# Mutating a nanobody against a NarL/FixJ family response regulator

A glutamate stands among the nonpolar side chains of a helix on the target, a DNA-binding NarL/FixJ family response regulator from Hansschlegelia. That helix and a nearby histidine form the site occupied by the binder, a nanobody. All structures and outcomes here are computational predictions, and none comes from an assay.

Target sequence: MRVLILEDQAIVGLEVEAIVRARLPGATVTLAATIREGRDVARGTVDLALLDIDVADGKTYELASDLDRAGARVIFVSGSTRADTPQGLTHLAFISKPFSHFEIVRAIEEACAEAPRARRTEDL

Starting nanobody: QVQLQESGGGLVQAGGSLRLSCTTSGLTSSTLFISWFRQAPGEEREFVGAIFLSYDRTDYADSVKGRFTISRDNAKNTFYLQMNSLKTEDTAVYYCAAFGESDDIAGYLIYYWGQGTQVTVSS

In silico complex, binder last:
């Protein structure tokens, strides 16, 4: 399983990485600090993405939409309000900062366990 | 319970080197990483670097990358921060911390903090 974490605050990114690796010990985890870096990772396969909304080079909404369409499970982890979420992305999981470990673990478990995921190129 | 105690702080001239120690007890498989932070007077606490306990991964703040190195001695339950090419801007109280599951609240991750050690870099 390939996991993208997009967070421009280094210590927050490490905390999320630690939680992901503890819950998904076989995962390949990539940290990105910018949308540009996140898009570079997204050129490959991404199964799960945990995205801050506001980072140094803008908002991650378009990247989230692209990842969702490509079949990745996308979770927002943000200090922004979910009320600002674009209409097409309101189905995505949203975790408010500051977050508990429990909230992150539960979101990962729900994203990974809800349905056997076929690649989105073979959509329903 | 996880406990941490820093030592090795002191006064050093700019360009010099210093090694801090973080002696730990009570680390478990639920401890995810050991990190170093620093705080200068009037400033917020700043991330310096971390070492993950379950796999060989370290990370550093940009301001110290290439100058500071974290290492561990499993036999002594001790983590080190080797600080080279010190600058006056590195003057701070340095804290080591463990990030892991709380002994008191199952399923919660918290930081366990040491008491800190003062590093002063003179010009």
């Amino acid at each position: 399983m390939r996991v993208l974490i997009l967070e421009d605050q280094a210590i927050v990114g490490l905390e999320v990485e630690a939680i992901v690796r503890a819950r998904l010990p076989g995962a390949t985890v990539t940290l990105a600090a910018t949308i540009r870096e996140g898009r570079d990772v997204a050129r490959g396969t991404v199964d799960l993405a945990l995205l801050d909304i506001d980072v140094a080079d803008g908002k991650t909404y378009e990247l989230a939409s692209d990842l969702d369409r490509a079949g990745a499970r996308v979770i927002f982890v943000s200090g922004s309000t979910r009320a600002d979420t674009p209409q097409g992305l309101t189905h995505l999981a949203f975790i408010s900062k500051p977050f508990s470990h429990f909230e992150i673990v539960r979101a990962i478990e729900e994203a990974c366990a809800e349905a056997p995921r076929a690649r989105r190129t073979e959509d329903l | 319970q996880v406990q941490l105690q820093e030592s090795g702080g002191g006064l050093v001239q700019a360009g010099g080197s210093l090694r801090l120690s973080c002696t730990t007890s009570g680390l478990t498989s639920s401890t995810l990483f050991i990190s170093w932070f620093r705080q200068a007077p009037g400033e917020e606490r700043e991330f310096v670097g971390a070492i993950f306990l379950s796999y060989d991964r370290t990370d550093y703040a940009d301001s110290v990358k290439g100058r500071f190195t974290i290492s561990r001695d499993n036999a002594k339950n001790t983590f080190y921060l080797q600080m080279n090419s010190l600058k006056t801007e590195d003057t701070a109280v340095y804290y080591c911390a463990a990030f892991g599951e709380s002994d008191d609240i199952a399923g919660y991750l918290i930081y366990y903090w040491g008491q800190g050690t003062q590093v002063t870099v003179s010009s």

Numbering is sequential along each chain and follows no antibody scheme. Every mutation is in the binder and is judged against the current lead, initially the starting nanobody.

## Round 1: tyrosine in place of Leu32, glutamate in place of Ala106

With both mutations, interaction with the target is predicted to be favored. In CDR1, Leu32 touches only target Ala18, whereas tyrosine also covers Ala22, plausibly because small alanines leave room for a ring. Glu106 in CDR3 merely grazes target Phe102, and binder Tyr55 loses its hydrogen bond to target Arg21. The pair is carried forward, with credit unassigned.

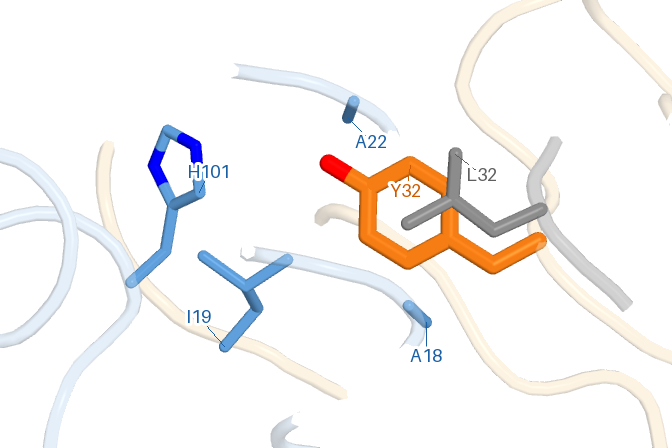
Tyrosine in place of Leu32 near target Ala18 and Ala22, with the old side chain gray, the new one orange and target residues blue. Only one of the repeated predictions is pictured each time, with dashes for its possible hydrogen bonds; a bond that most other predictions lack is treated as absent in the text.

## Round 2: phenylalanine in place of Leu109

The predicted effect on binding is essentially null. Leu109 in CDR3 rests against target Ile19 and His101, and the ring additionally reaches Ala22, Arg23 and Val105. Leucine apparently fills this patch well enough, and it stays.

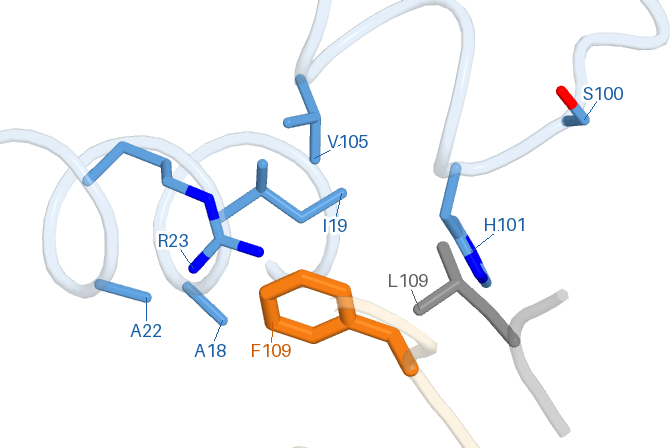
Phenylalanine in place of Leu109, with target Ile19, Ala22, Arg23, His101 and Val105.

## Round 3: glutamine in place of Tyr32

For this variant, computed binding is far lower. Glutamine keeps target Ala18 but loses Ala22, and binder Phe47 and Phe52 also give up some packing. New hydrogen bonds from binder Tyr55 to target Glu17 and Arg21 do not compensate. A polar amide seems a poor cover for alanines, and Tyr32 remains.

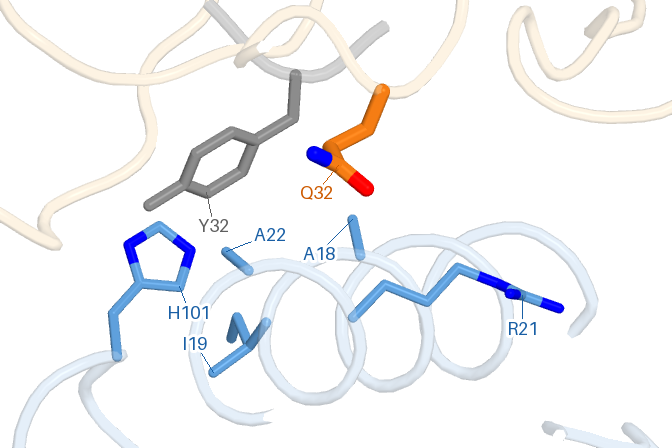
Glutamine in place of Tyr32, with target Ala18, Arg21 and Ala22.

## Round 4: leucine in place of Glu106

By the model's reckoning, this variant binds about as well as the current lead, which is kept. The faint touch on target Phe102 disappears, while binder Glu101 gains packing and a hydrogen bond with target His101. Position 106 appears tolerant, leaving Tyr32 the likelier source of the first gain.

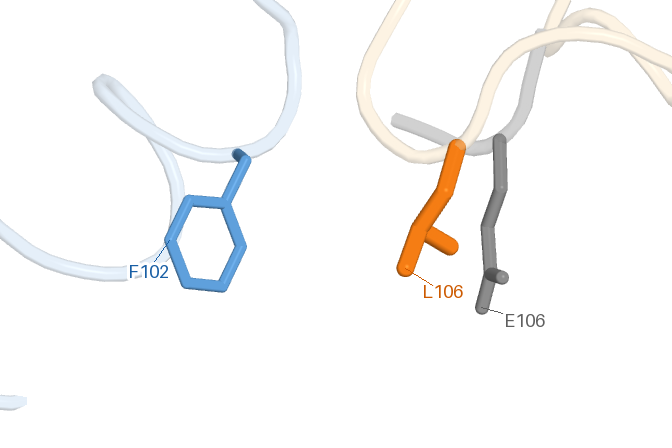
Leucine in place of Glu106, with target Phe102.

## Round 5: lysine in place of Tyr32

With lysine, the modelled interaction is strongly disfavored. Like glutamine, it meets target Ala18 and misses Ala22, although binder Tyr55 regains its hydrogen bond to target Arg21. Of the residues tried here, only tyrosine spans both alanines, suggesting that a broad ring matters more than length. Tyr32 is retained.

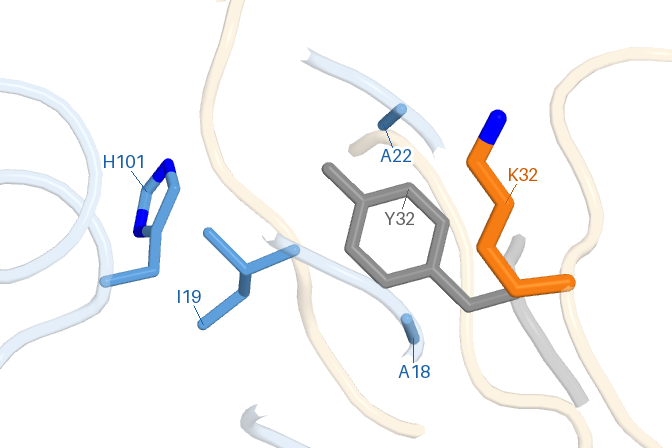
Lysine in place of Tyr32, with target Ala18 and Ala22.

## Round 6: glycine in place of Tyr108

The computed effect on binding is favorable, and Gly108 joins the current lead. Neither residue at this CDR3 position touches the target consistently, so contacts do not explain the gain. Glycine may let the loop settle more easily.

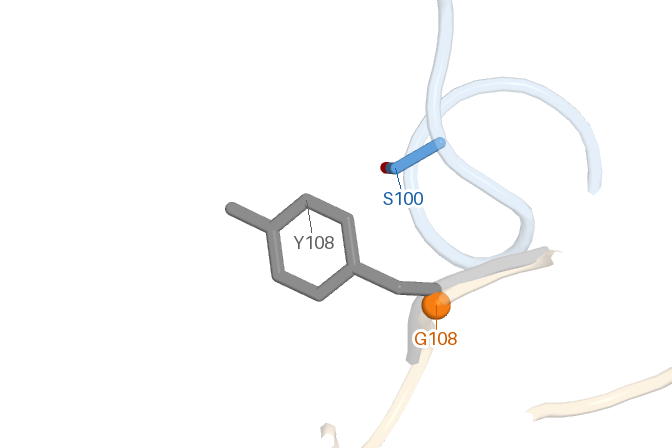
Glycine in place of Tyr108, with target Ser100.

## Round 7: methionine in place of Tyr55

For methionine, predicted binding is lower. Both side chains at this CDR2 position lie against target Arg21, but a flat ring may suit arginine better than a flexible chain does. Elsewhere, binder Tyr32 gains target Ile19 and binder Glu106 leaves target Phe102. Tyr55 stays.

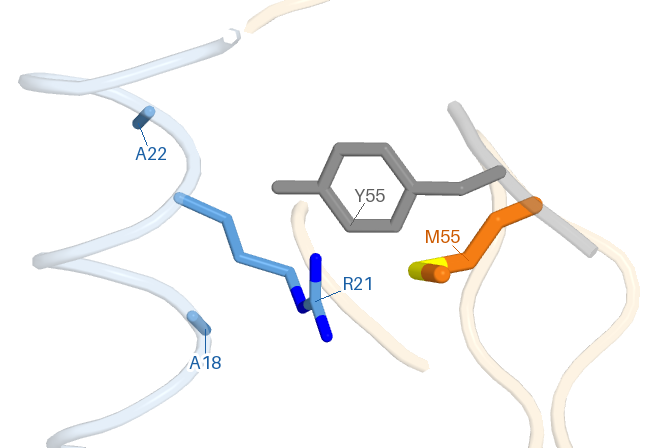
Methionine in place of Tyr55, with target Ala18, Arg21 and Ala22.

## Round 8: leucine in place of Phe33

The model rates this variant a weaker binder than the current lead. Phe33 in CDR1 spreads across target Ile11, Leu14, Glu15 and Ala18, whereas leucine reaches only Leu14 and Ala18. Nonpolar character without the ring's breadth seems insufficient, and Phe33 is kept.

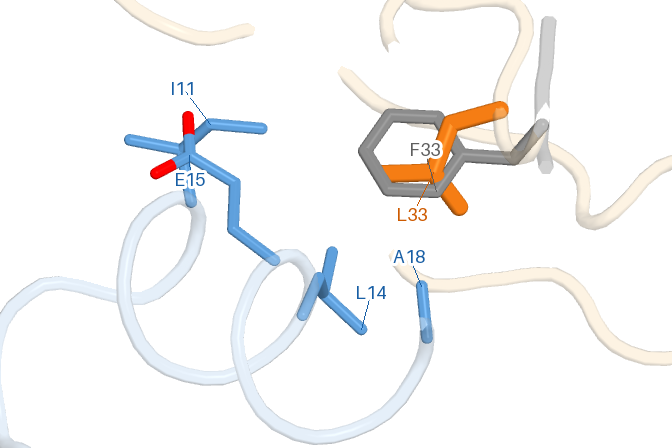
Leucine in place of Phe33, with target Ile11, Leu14, Glu15 and Ala18.

## Round 9: tryptophan in place of Asp59, alanine in place of Ile110

Together, these mutations are expected to favor the interaction, and both enter the current lead. Asp59 in CDR2 sets a charge against nonpolar target Leu14, while tryptophan covers both Leu14 and Ala10. Position 110 in CDR3 has no lasting target contact before or after. The better chemical match at 59 is a plausible cause, but is not tested alone.

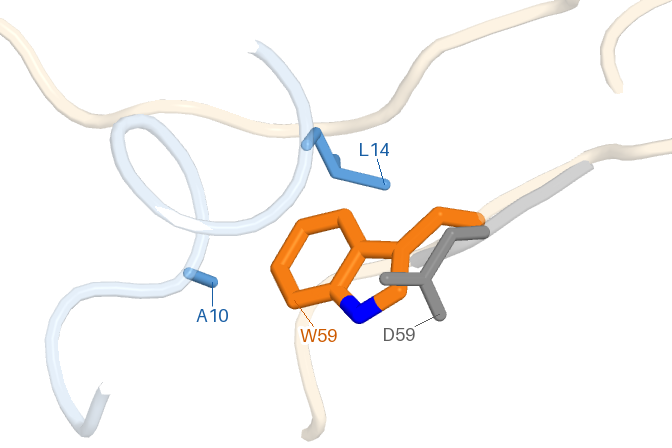
Tryptophan in place of Asp59, with target Ala10 and Leu14.

## Round 10: valine in place of Gly107, asparagine in place of Leu109

The predicted effect is severely unfavorable, and the model cannot place the variant reliably. In the current lead, Gly107 in CDR3 hydrogen-bonds backbone to backbone with target His101 and Phe102, and Leu109 contacts target Ile19, Phe99 and His101. Valine could hinder that close approach, and asparagine could suit the nonpolar patch poorly. Either may be responsible, and neither is adopted.

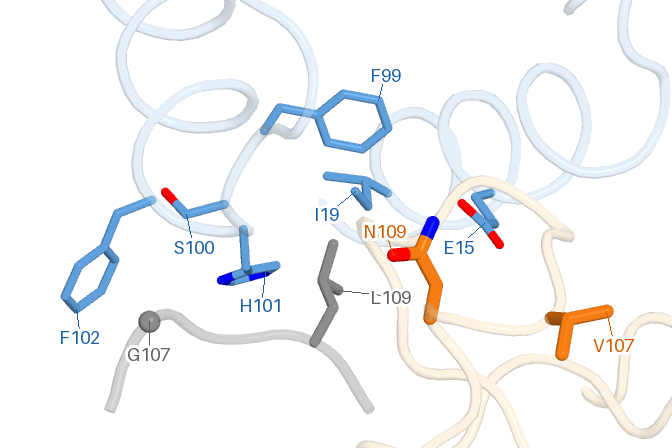
Valine in place of Gly107 and asparagine in place of Leu109, laid onto the earlier design's pose, with target Ile19, Phe99, His101 and Phe102.

## Round 11: isoleucine in place of Phe99, lysine in place of Leu109

For this pair, computed binding is much lower. At binder position 99 in CDR3, isoleucine still meets target Glu15. Lys109 abandons target Ile19, Phe99 and His101 for a salt bridge with Glu15. The binder shifts, separating its Tyr32 from target Ala22, its Phe33 from Ala18 and its Gly107 from Phe102. The salt bridge apparently cannot repay those losses, though neither mutation is isolated. Both are dropped.

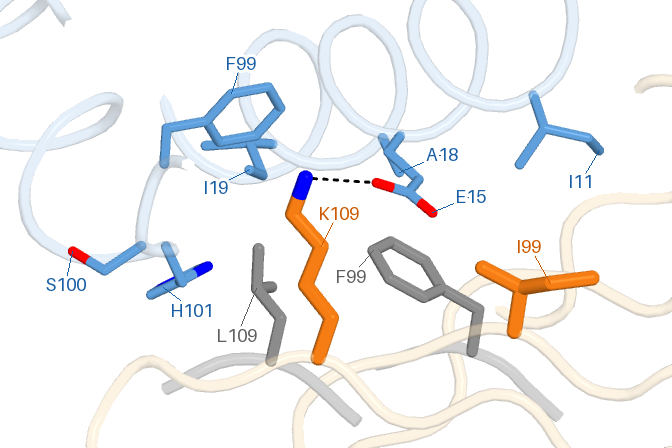
Isoleucine in place of binder Phe99 and lysine in place of Leu109, with target Glu15, Ile19, Phe99 and His101.

## Round 12: proline in place of Glu106, methionine in place of Tyr111

In the model, this variant roughly matches the current lead, which stands. Proline loses the contact with target Phe102. Methionine, also in CDR3, keeps target Ile11 but gives up tyrosine's packing and hydrogen bond with Glu15. That bond appears dispensable, at least in this combination.

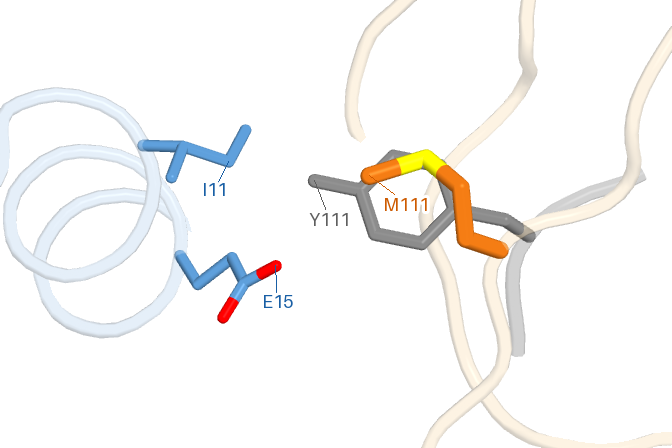
Methionine in place of Tyr111, with target Ile11 and Glu15.

## Round 13: leucine in place of Phe52

With leucine, the predicted interaction is heavily disfavored. Phe52 in CDR2 lies across target Leu14, Glu17, Ala18 and Arg21, and leucine retains only Ala18. A new hydrogen bond from binder Tyr55 to the backbone of target Pro25 does not rescue it. The ring's coverage seems important, and Phe52 stays.

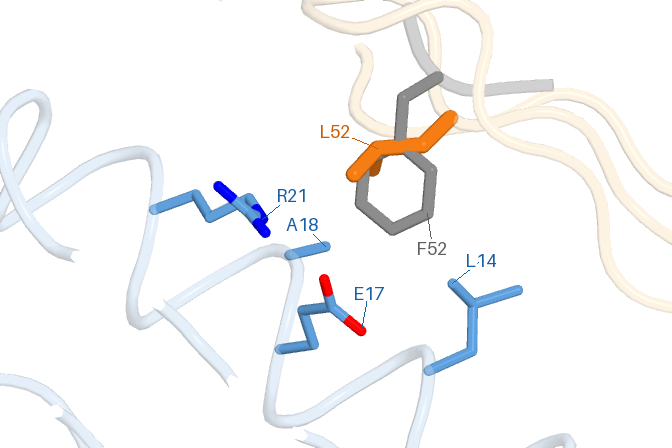
Leucine in place of Phe52, with target Leu14, Glu17, Ala18 and Arg21.

## Round 14: phenylalanine in place of both Tyr55 and Trp59

The modelled effect on binding is about null. Phe55 still lies against target Arg21, without tyrosine's hydrogen bond to that residue's backbone. Phe59 keeps target Ala10 and Leu14 and adds Leu31. A ring may suffice at each position, and the current lead is unchanged.

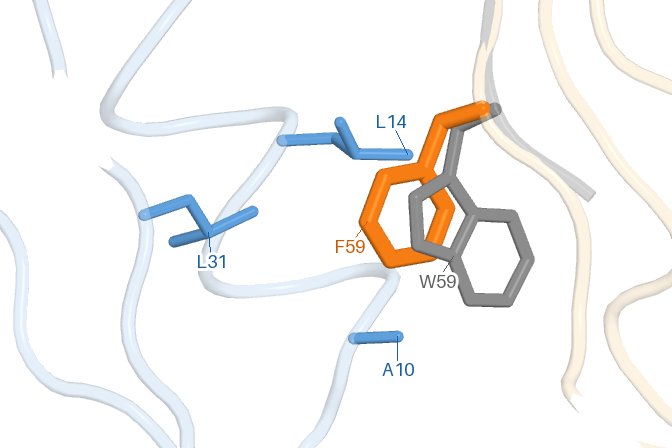
Phenylalanine in place of Trp59, with target Ala10, Leu14 and Leu31.

## Round 15: isoleucine in place of Phe52, valine in place of Tyr111

Predicted binding for this pair is far lower. Ile52 keeps target Leu14, Glu17 and Ala18 but loses Arg21, and Val111 no longer reaches target Ile11 or Glu15. The binder moves, costing its Tyr32 and Phe33 some of their packing on the helix. The result fits a need for a ring at 52, although the short valine may contribute. Neither is kept.

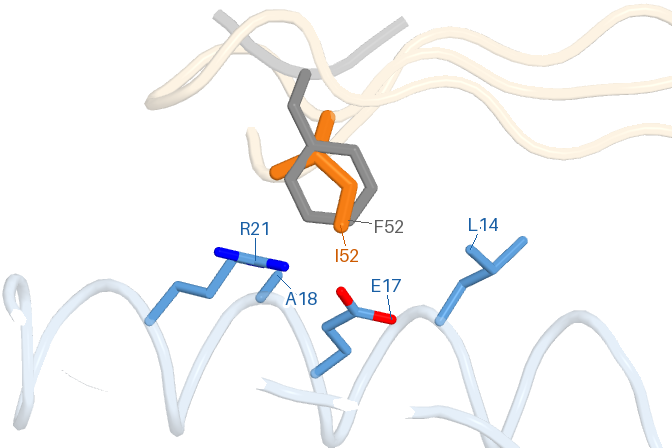
Isoleucine in place of Phe52, with target Leu14, Glu17, Ala18 and Arg21.

## The resulting design

The best design is the lead from round 9, carrying Tyr32, Trp59, Glu106, Gly108 and Ala110. It is predicted to bind far better than the starting nanobody, with a confidently modelled interface in which Tyr32 also hydrogen-bonds to target His101.

Final nanobody: QVQLQESGGGLVQAGGSLRLSCTTSGLTSSTYFISWFRQAPGEEREFVGAIFLSYDRTWYADSVKGRFTISRDNAKNTFYLQMNSLKTEDTAVYYCAAFGESDDIEGGLAYYWGQGTQVTVSS

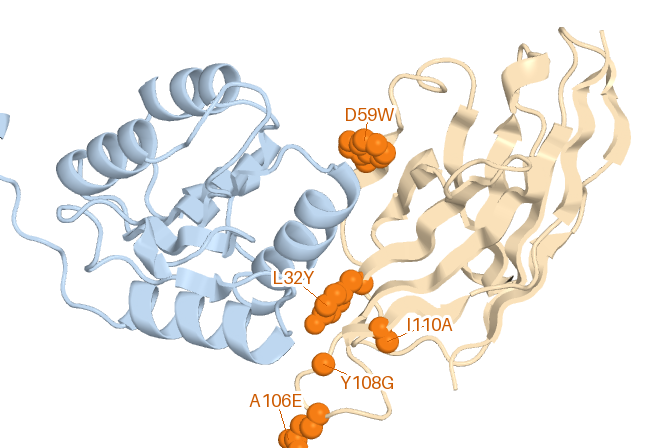
The whole final complex, with the target pale blue, the binder pale orange and side chains that differ from the start as orange spheres.

## What the target wants from a binder

The predictions favor aromatic rings along the target helix from Ala10 to Ala22: binder Tyr32 over the Ala18 and Ala22 pair, Phe33 across Leu14 and Glu15, and Phe52 from Leu14 to Arg21. Rings also appear to suit position 55, against target Arg21, and position 59, over target Ala10 and Leu14. Binder Phe47, on target Ile11 and Leu14, and the salt bridge from binder Arg57 to target Glu17 are present but untested.

In CDR3, the predictions favor leucine or phenylalanine at 109 and glycine at 108. They also support keeping Gly107 against the target backbone and a long side chain at 111, though both are mutated only in pairs. Position 106 is permissive.

The predictions argue against replacing the helix-facing rings at 32, 33, 52 and 55 with nonaromatic side chains, and against trading nonpolar packing for an added hydrogen bond or salt bridge.